# Mutating a minibinder against a PadR-family regulator domain

The binder covers a largely hydrophobic surface spread across several helices of its target, the PadR N-terminal domain-containing transcription regulator from Thermococci. Beside this surface lie an exposed strand edge and several charged side chains. The 68-residue binder lays two helices across the surface and pairs a short strand with the edge.

Target sequence: MSELEKTFGIKVSPGAIYPILSSLRKSGLIEVAREGKREKKLYRITEKGEEYLKKHEDEVEEALEIANKLKEFSELGGREVAQVLREVIENIDKLSEEQKTALAREFSEFVKRIKIILLGGE

Starting binder: QSSSAALQRALIFMLPMLVEIAREQNGDDREVEIDEDDEEDEPFQELSFRFELYLLLNPSEAAALRSQ

All structures and binding outcomes here are computational predictions, and none comes from an experiment. Each variant is made from the running best and compared with it. Mutations are always in the binder.

## 1. F13M, E46Y, F51L

F13, in the first helix, rests against target I66, A67 and L70. In the second helix, E46 bonds with target S74 and R79, while F51 covers target A16, I17 and I20.

These mutations are predicted to weaken binding, and the starting design stays. The variant cannot be placed reliably on the target, so its contacts are unknown. Removing two aromatic rings and a salt bridge together may cost too much.

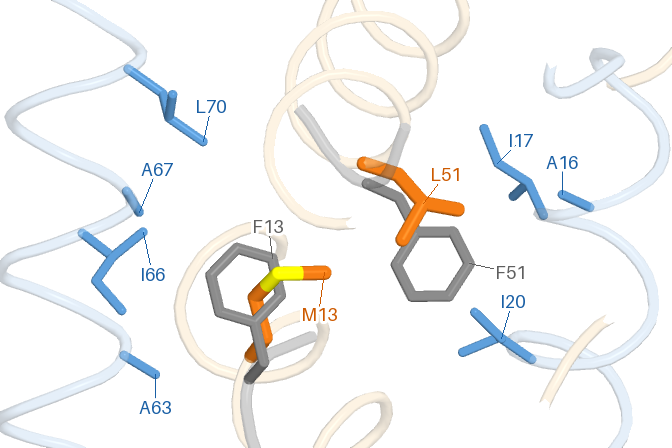
F51L and F13M near target I17, I20, I66 and L70, with old side chains gray, new ones orange and target residues blue. Here and below, any dashes link polar atoms that lie close in one sampled model; the text goes by what most predictions agree on, which may be fewer bonds.

## 2. S48R

S48, in the second helix, only grazes target P14 and I17.

The modelled interface improves, and this variant becomes the running best. Arginine lies against target I17, although binder L7 loses its contact with target S23. The long aliphatic stem probably covers a hydrophobic spot that serine hardly reaches.

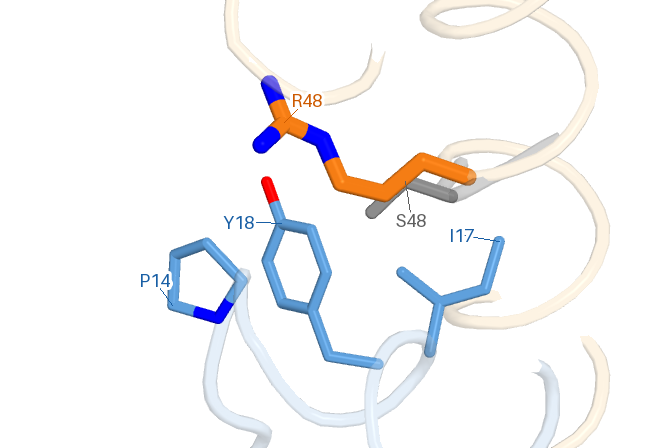
S48R beside target P14, I17 and Y18.

## 3. E36Q

E36 sits in the loop after the strand. It forms a salt bridge with target K41 and hydrogen bonds with target Y43 and, through its backbone, Y18.

Predicted binding weakens, so the mutation is dropped. Glutamine touches both tyrosines and keeps the Y43 bond, but loses the other two bonds. It may give up these polar interactions without offering much hydrophobic surface in return.

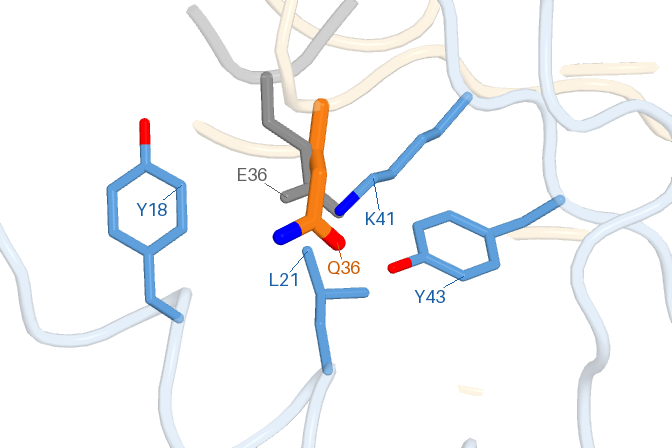
E36Q among target Y18, K41 and Y43.

## 4. E33Y, F49V, L53P

Strand residue E33 touches target K40 and L42. In the second helix, F49 spans target F73, S74, G78, R79 and A82, and binder L53 meets target L70 and F73.

The modelled interface deteriorates, and none of these is kept. Y33 retains only target L42, and V49 only target S74. P53 keeps its neighbours, but binder E42 and E46 lose their salt bridges to target R79. Proline may distort the helix, though its effect is not isolated.

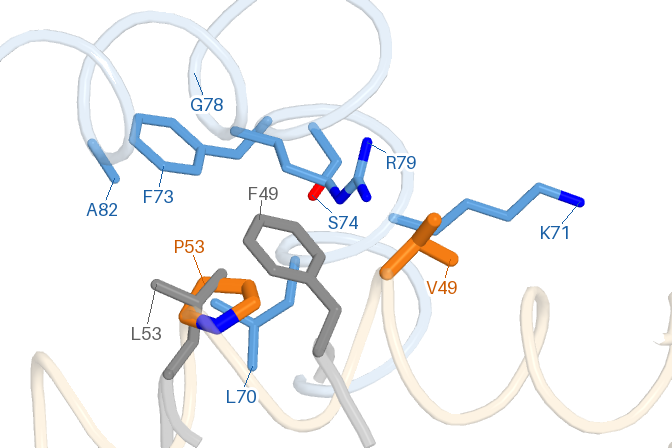
F49V and L53P facing target L70, F73, S74 and R79.

## 5. L7I, A10L, D29N

In the first helix, L7 brushes target I20 and S23, and A10 touches target I20. Loop residue D29 has no lasting contact.

This combination is predicted to weaken binding and is discarded. L10 still meets target I20, neither I7 nor N29 engages the target, and binder Y54 replaces F13 against target I66. The larger residue at 10 might shift the helix, but the contacts give no clear explanation.

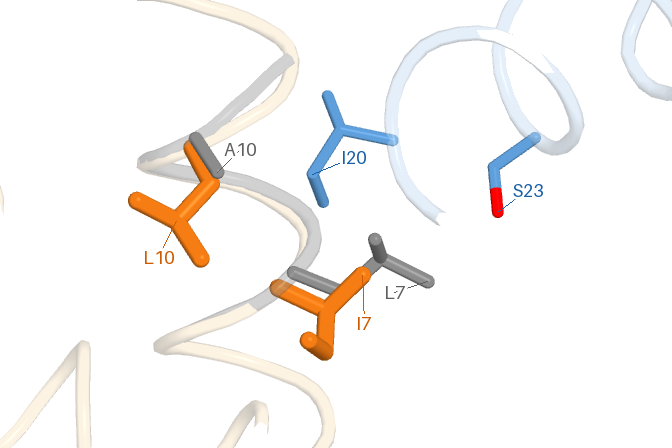
A10L and L7I near target I20 and S23.

## 6. E33Y

E33 lies on the strand against target K40 and L42.

Predicted binding is essentially unchanged, and the running best stands. Tyrosine touches only target L42, and binder E31 loses its contact with target R44. The position seems tolerant, which suggests that E33Y was not the main problem in variant 4.

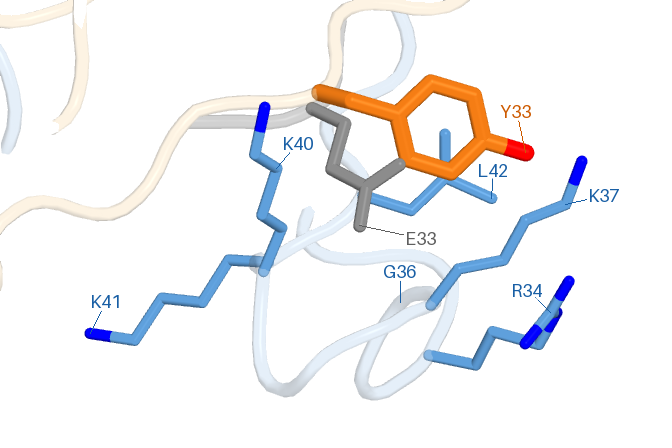
E33Y beside target K40 and L42.

## 7. P16V, E33Y, L53M

P16, within the first helix, contacts target L53, V60 and L64. E33 touches target K40 and L42, and binder L53 touches target L70 and F73.

The modelled interface improves greatly, and all three are carried forward. V16 meets target A63 and L64, Y33 keeps target L42, and M53 keeps target L70. Elsewhere, binder Q8 gains a hydrogen bond to target E59, M14 reaches target L21, and Y54 reaches target I66.

Valine restores the backbone NH that proline lacks, which may let the helix settle better. E33Y alone made little difference, pointing toward the other two mutations, but neither is tested separately.

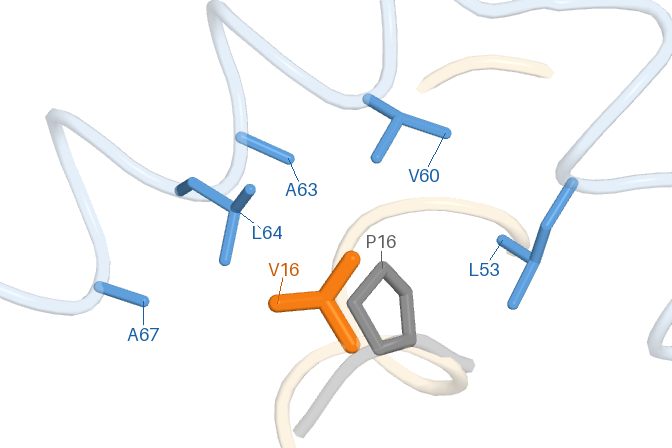
P16V facing target V60, A63 and L64.

## 8. Q8R, L11M, R48S

In the first helix, Q8 hydrogen-bonds to target E59 and L11 touches target L24. R48 lies against target I17.

There is little change in predicted binding, and the variant is not adopted. R8 forms a salt bridge with target E59 and touches Y52 and H56. M11 adds target S23 and Y52, while S48 still reaches target I17. The new contacts may offset the loss of arginine at 48, or that arginine may matter less now.

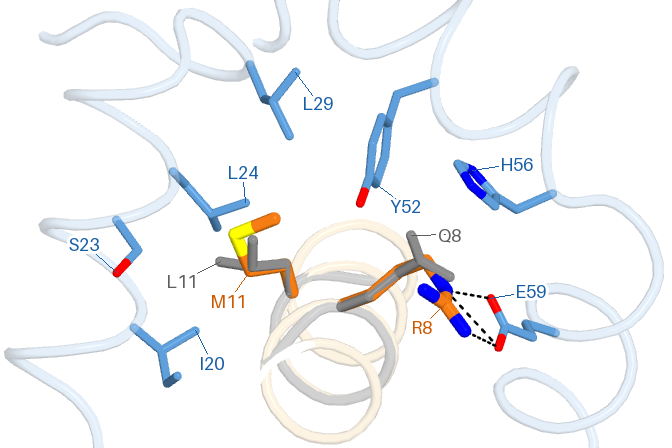
L11M and Q8R near target L24, Y52, H56 and E59.

## 9. L7Y, E20K, F49S

L7 skims target I20, and E20, also in the first helix, has no persistent partner. F49 covers the target patch from F73 to A82.

The modelled interface holds about level, leaving the running best in place. Y7 hydrogen-bonds to target S23, and K20 touches target A67 and bonds to N68. S49 makes only faint contact with target R79. Either the first-helix gains compensate, or F49 contributes less than its broad footprint suggests.

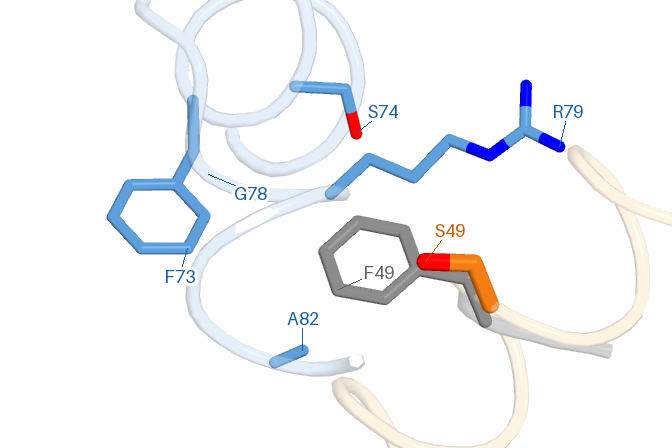
F49S opposite target F73, S74, R79 and A82.

## 10. E36L

Loop residue E36 now forms salt bridges with target R25 and K41, alongside its hydrogen bonds to target Y18 and Y43.

Predicted binding hardly moves, so glutamate stays. Leucine nestles against target L21 and Y43, binder E39 picks up a hydrogen bond to target Y18, and F44 gains target L21. Charge at 36 is therefore not essential. Hydrophobic contact may replace the lost bonds in a way that glutamine could not in variant 3.

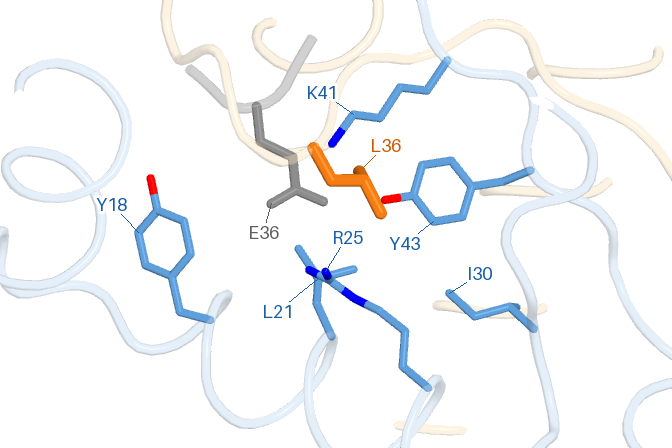
E36L among target L21, R25, K41 and Y43.

## 11. R30W, Y54V, L57N

R30, just before the strand, pairs its backbone with target I45 and forms a salt bridge with target E50. In the second helix, Y54 touches target I66, and L57 grazes target I66 and L70.

The result is weaker predicted binding, and the variant is set aside. W30 keeps the backbone bond and lies against target I45 and E50, but cannot form the salt bridge. V54 scarcely reaches the target, and N57 loses contact. Both the missing charge pair and the thinner hydrophobic cover could contribute.

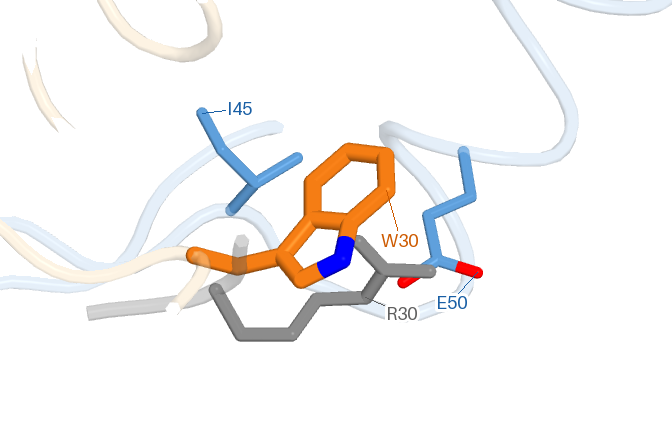
R30W beside target I45 and E50.

## 12. V32P, R48S, Y54F

V32 joins the binder strand to target Y43 through backbone hydrogen bonding. R48 touches target I17, and Y54 touches target I66.

The modelled interface deteriorates, so the running best is retained. F54 preserves its contact, while S48 and P32 only brush the target. Strand pairing rearranges: binder R30 loses its backbone bond to target I45, and I34 switches from target K41 to Y43. Proline, which cannot donate a backbone hydrogen bond, is the likeliest cause, though R48S may contribute.

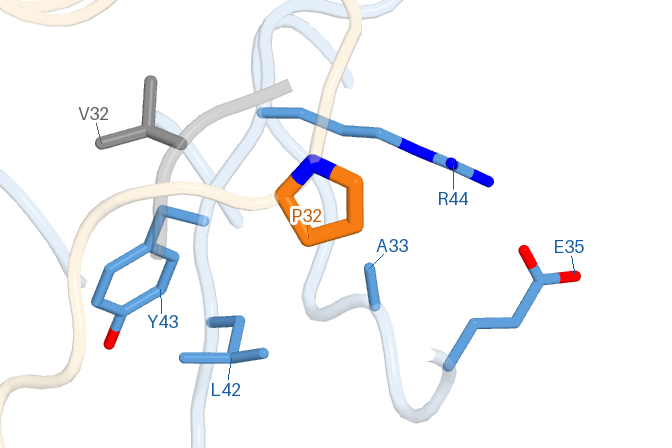
V32P alongside target L42, Y43 and R44.

## 13. I34L, E46K, R50I

Strand residue I34 pairs with the backbone of target K41 and touches Y43. In the second helix, E46 bonds to target S74 and R79, while R50 lies against target L70 and K71.

Together these are predicted to strengthen binding, giving a new running best. L34 and I50 keep their predecessors' contacts, whereas K46 merely skirts target E75 and R79. Binder L11, V16 and M17 gain target I20, V60 and K71, respectively. Isoleucine at 50 may suit target L70 while removing a positive charge beside K71, but the credit cannot be divided among the three.

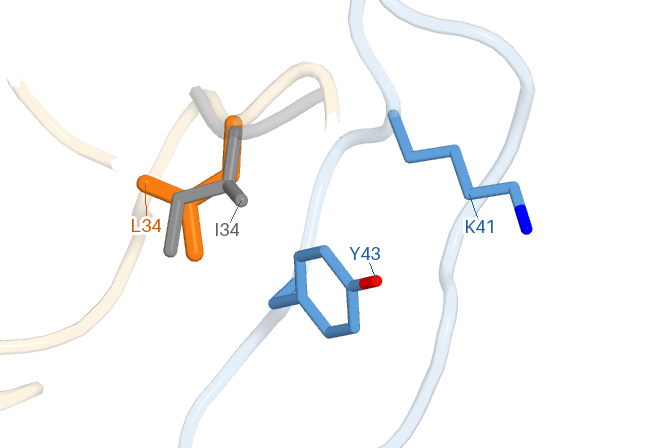
I34L next to target K41 and Y43.

## 14. E20D

E20, in the first helix, now touches target L64 and forms a salt bridge with target K71.

The change leaves predicted binding about the same and is not kept. Aspartate maintains the salt bridge but no longer reaches target L64. Side-chain length appears to matter little here.

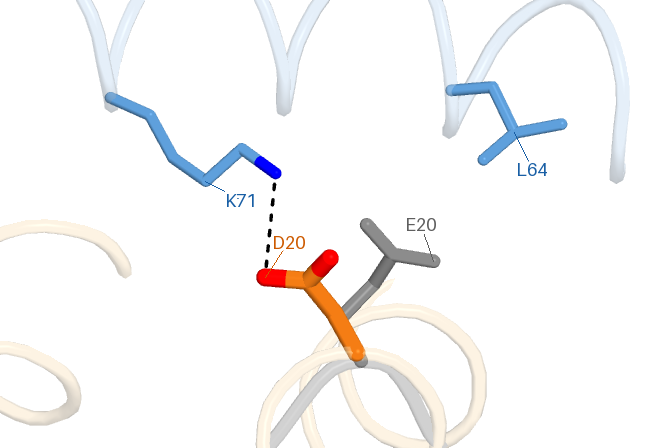
E20D near target L64 and K71.

## 15. I12M, F13W, D35N

In the first helix, I12 contacts target Y52, H56, E59 and V60, and F13 contacts target A63, I66 and A67. Loop residue D35 touches target K40.

The modelled interface deteriorates sharply, and the variant is dropped. M12 loses target E59, W13 adds target L70, and N35 adds target E39. Meanwhile, binder L15, Y54 and L65 lose target L24, I66 and P19, respectively. The bulky tryptophan may push neighbouring contacts apart, although the other mutations could share the blame.

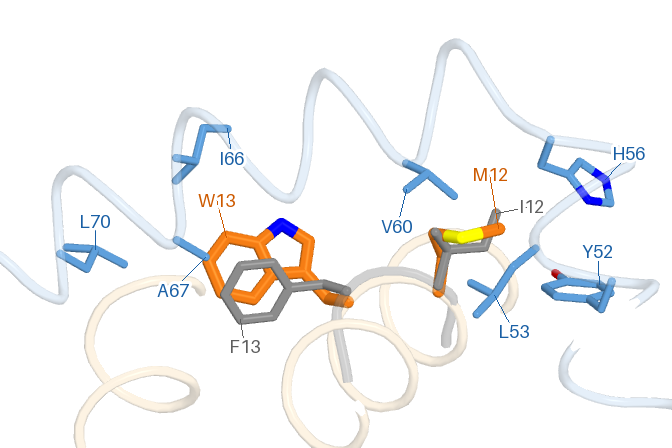
I12M and F13W against target Y52, H56, V60, I66 and L70.

## 16. Q8S, F13Y, E42L

Q8 hydrogen-bonds to target H56 and E59, and F13 rests on target A63, I66 and A67. E42, in the second helix, forms a salt bridge with target R79.

Predicted binding weakens greatly, and the running best is unchanged. S8 bonds to target Y52 instead, Y13 loses target A67, and L42 leaves the interface. Binder L11, L18 and L65 also lose hydrophobic contacts. A hydroxyl may fit poorly in the nonpolar site around position 13, but the lost polar bonds are also plausible causes.

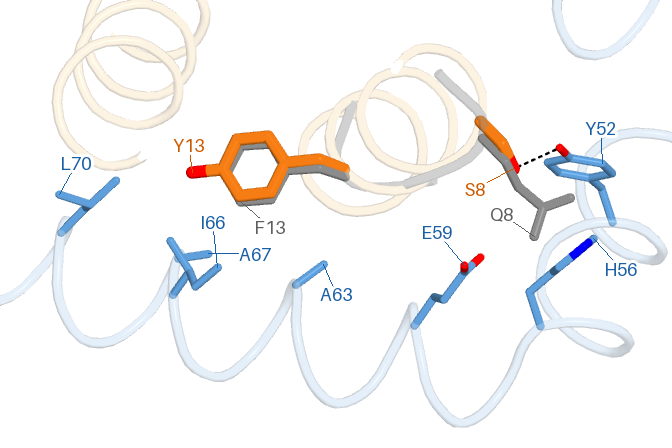
F13Y and Q8S near target H56, E59, A63, I66 and A67.

## The final design

The best design overall is variant 13, carrying P16V, E33Y, I34L, E46K, S48R, R50I and L53M. Its interface is modelled with confidence, and it is predicted to bind far more strongly than the starting design.

Final binder: QSSSAALQRALIFMLVMLVEIAREQNGDDREVYLDEDDEEDEPFQKLRFIFEMYLLLNPSEAAALRSQ

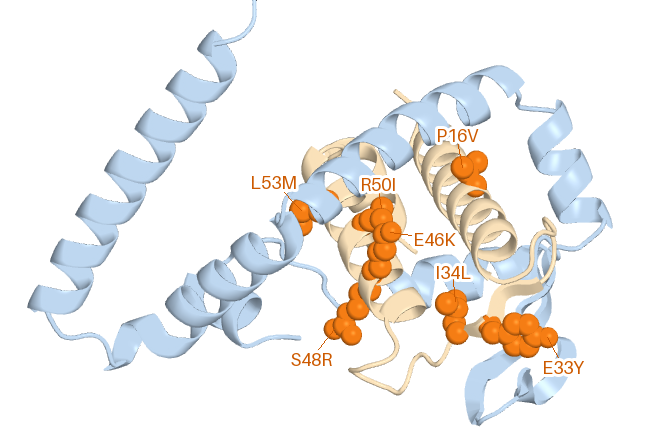
The whole final complex, with the target pale blue, the binder pale orange and side chains that differ from the start as orange spheres.

## What this target wants

The predictions favor a hydrophobic first helix. Binder L11, I12, F13, M14, L15 and V16 cover target I20, L24, L53, V60, A63 and I66. Phenylalanine is the safest choice at 13: every variant replacing it fares worse, though each also carries other mutations.

On the second helix, the favored design sets F44, L47, F51 and the long stem of R48 against target I17. Nonpolar side chains at 50 and 53 meet target L70, and an aromatic ring at 54 meets target I66. Binder positions 30, 32 and 34 need backbones able to pair with target I45, Y43 and K41.

Around the rim, the favored design matches binder Q8 with target H56 and E59, R30 with target E50, and E42 with target R79. Position 36 accepts glutamate or leucine, but glutamine is disfavored. Positions 20, 33, 46 and 49 appear more forgiving.

The predictions argue against proline within the contacting helices or paired strand, and against extra bulk or polarity at 13. They also caution against adding contacts at one position at the expense of the hydrophobic contacts around it.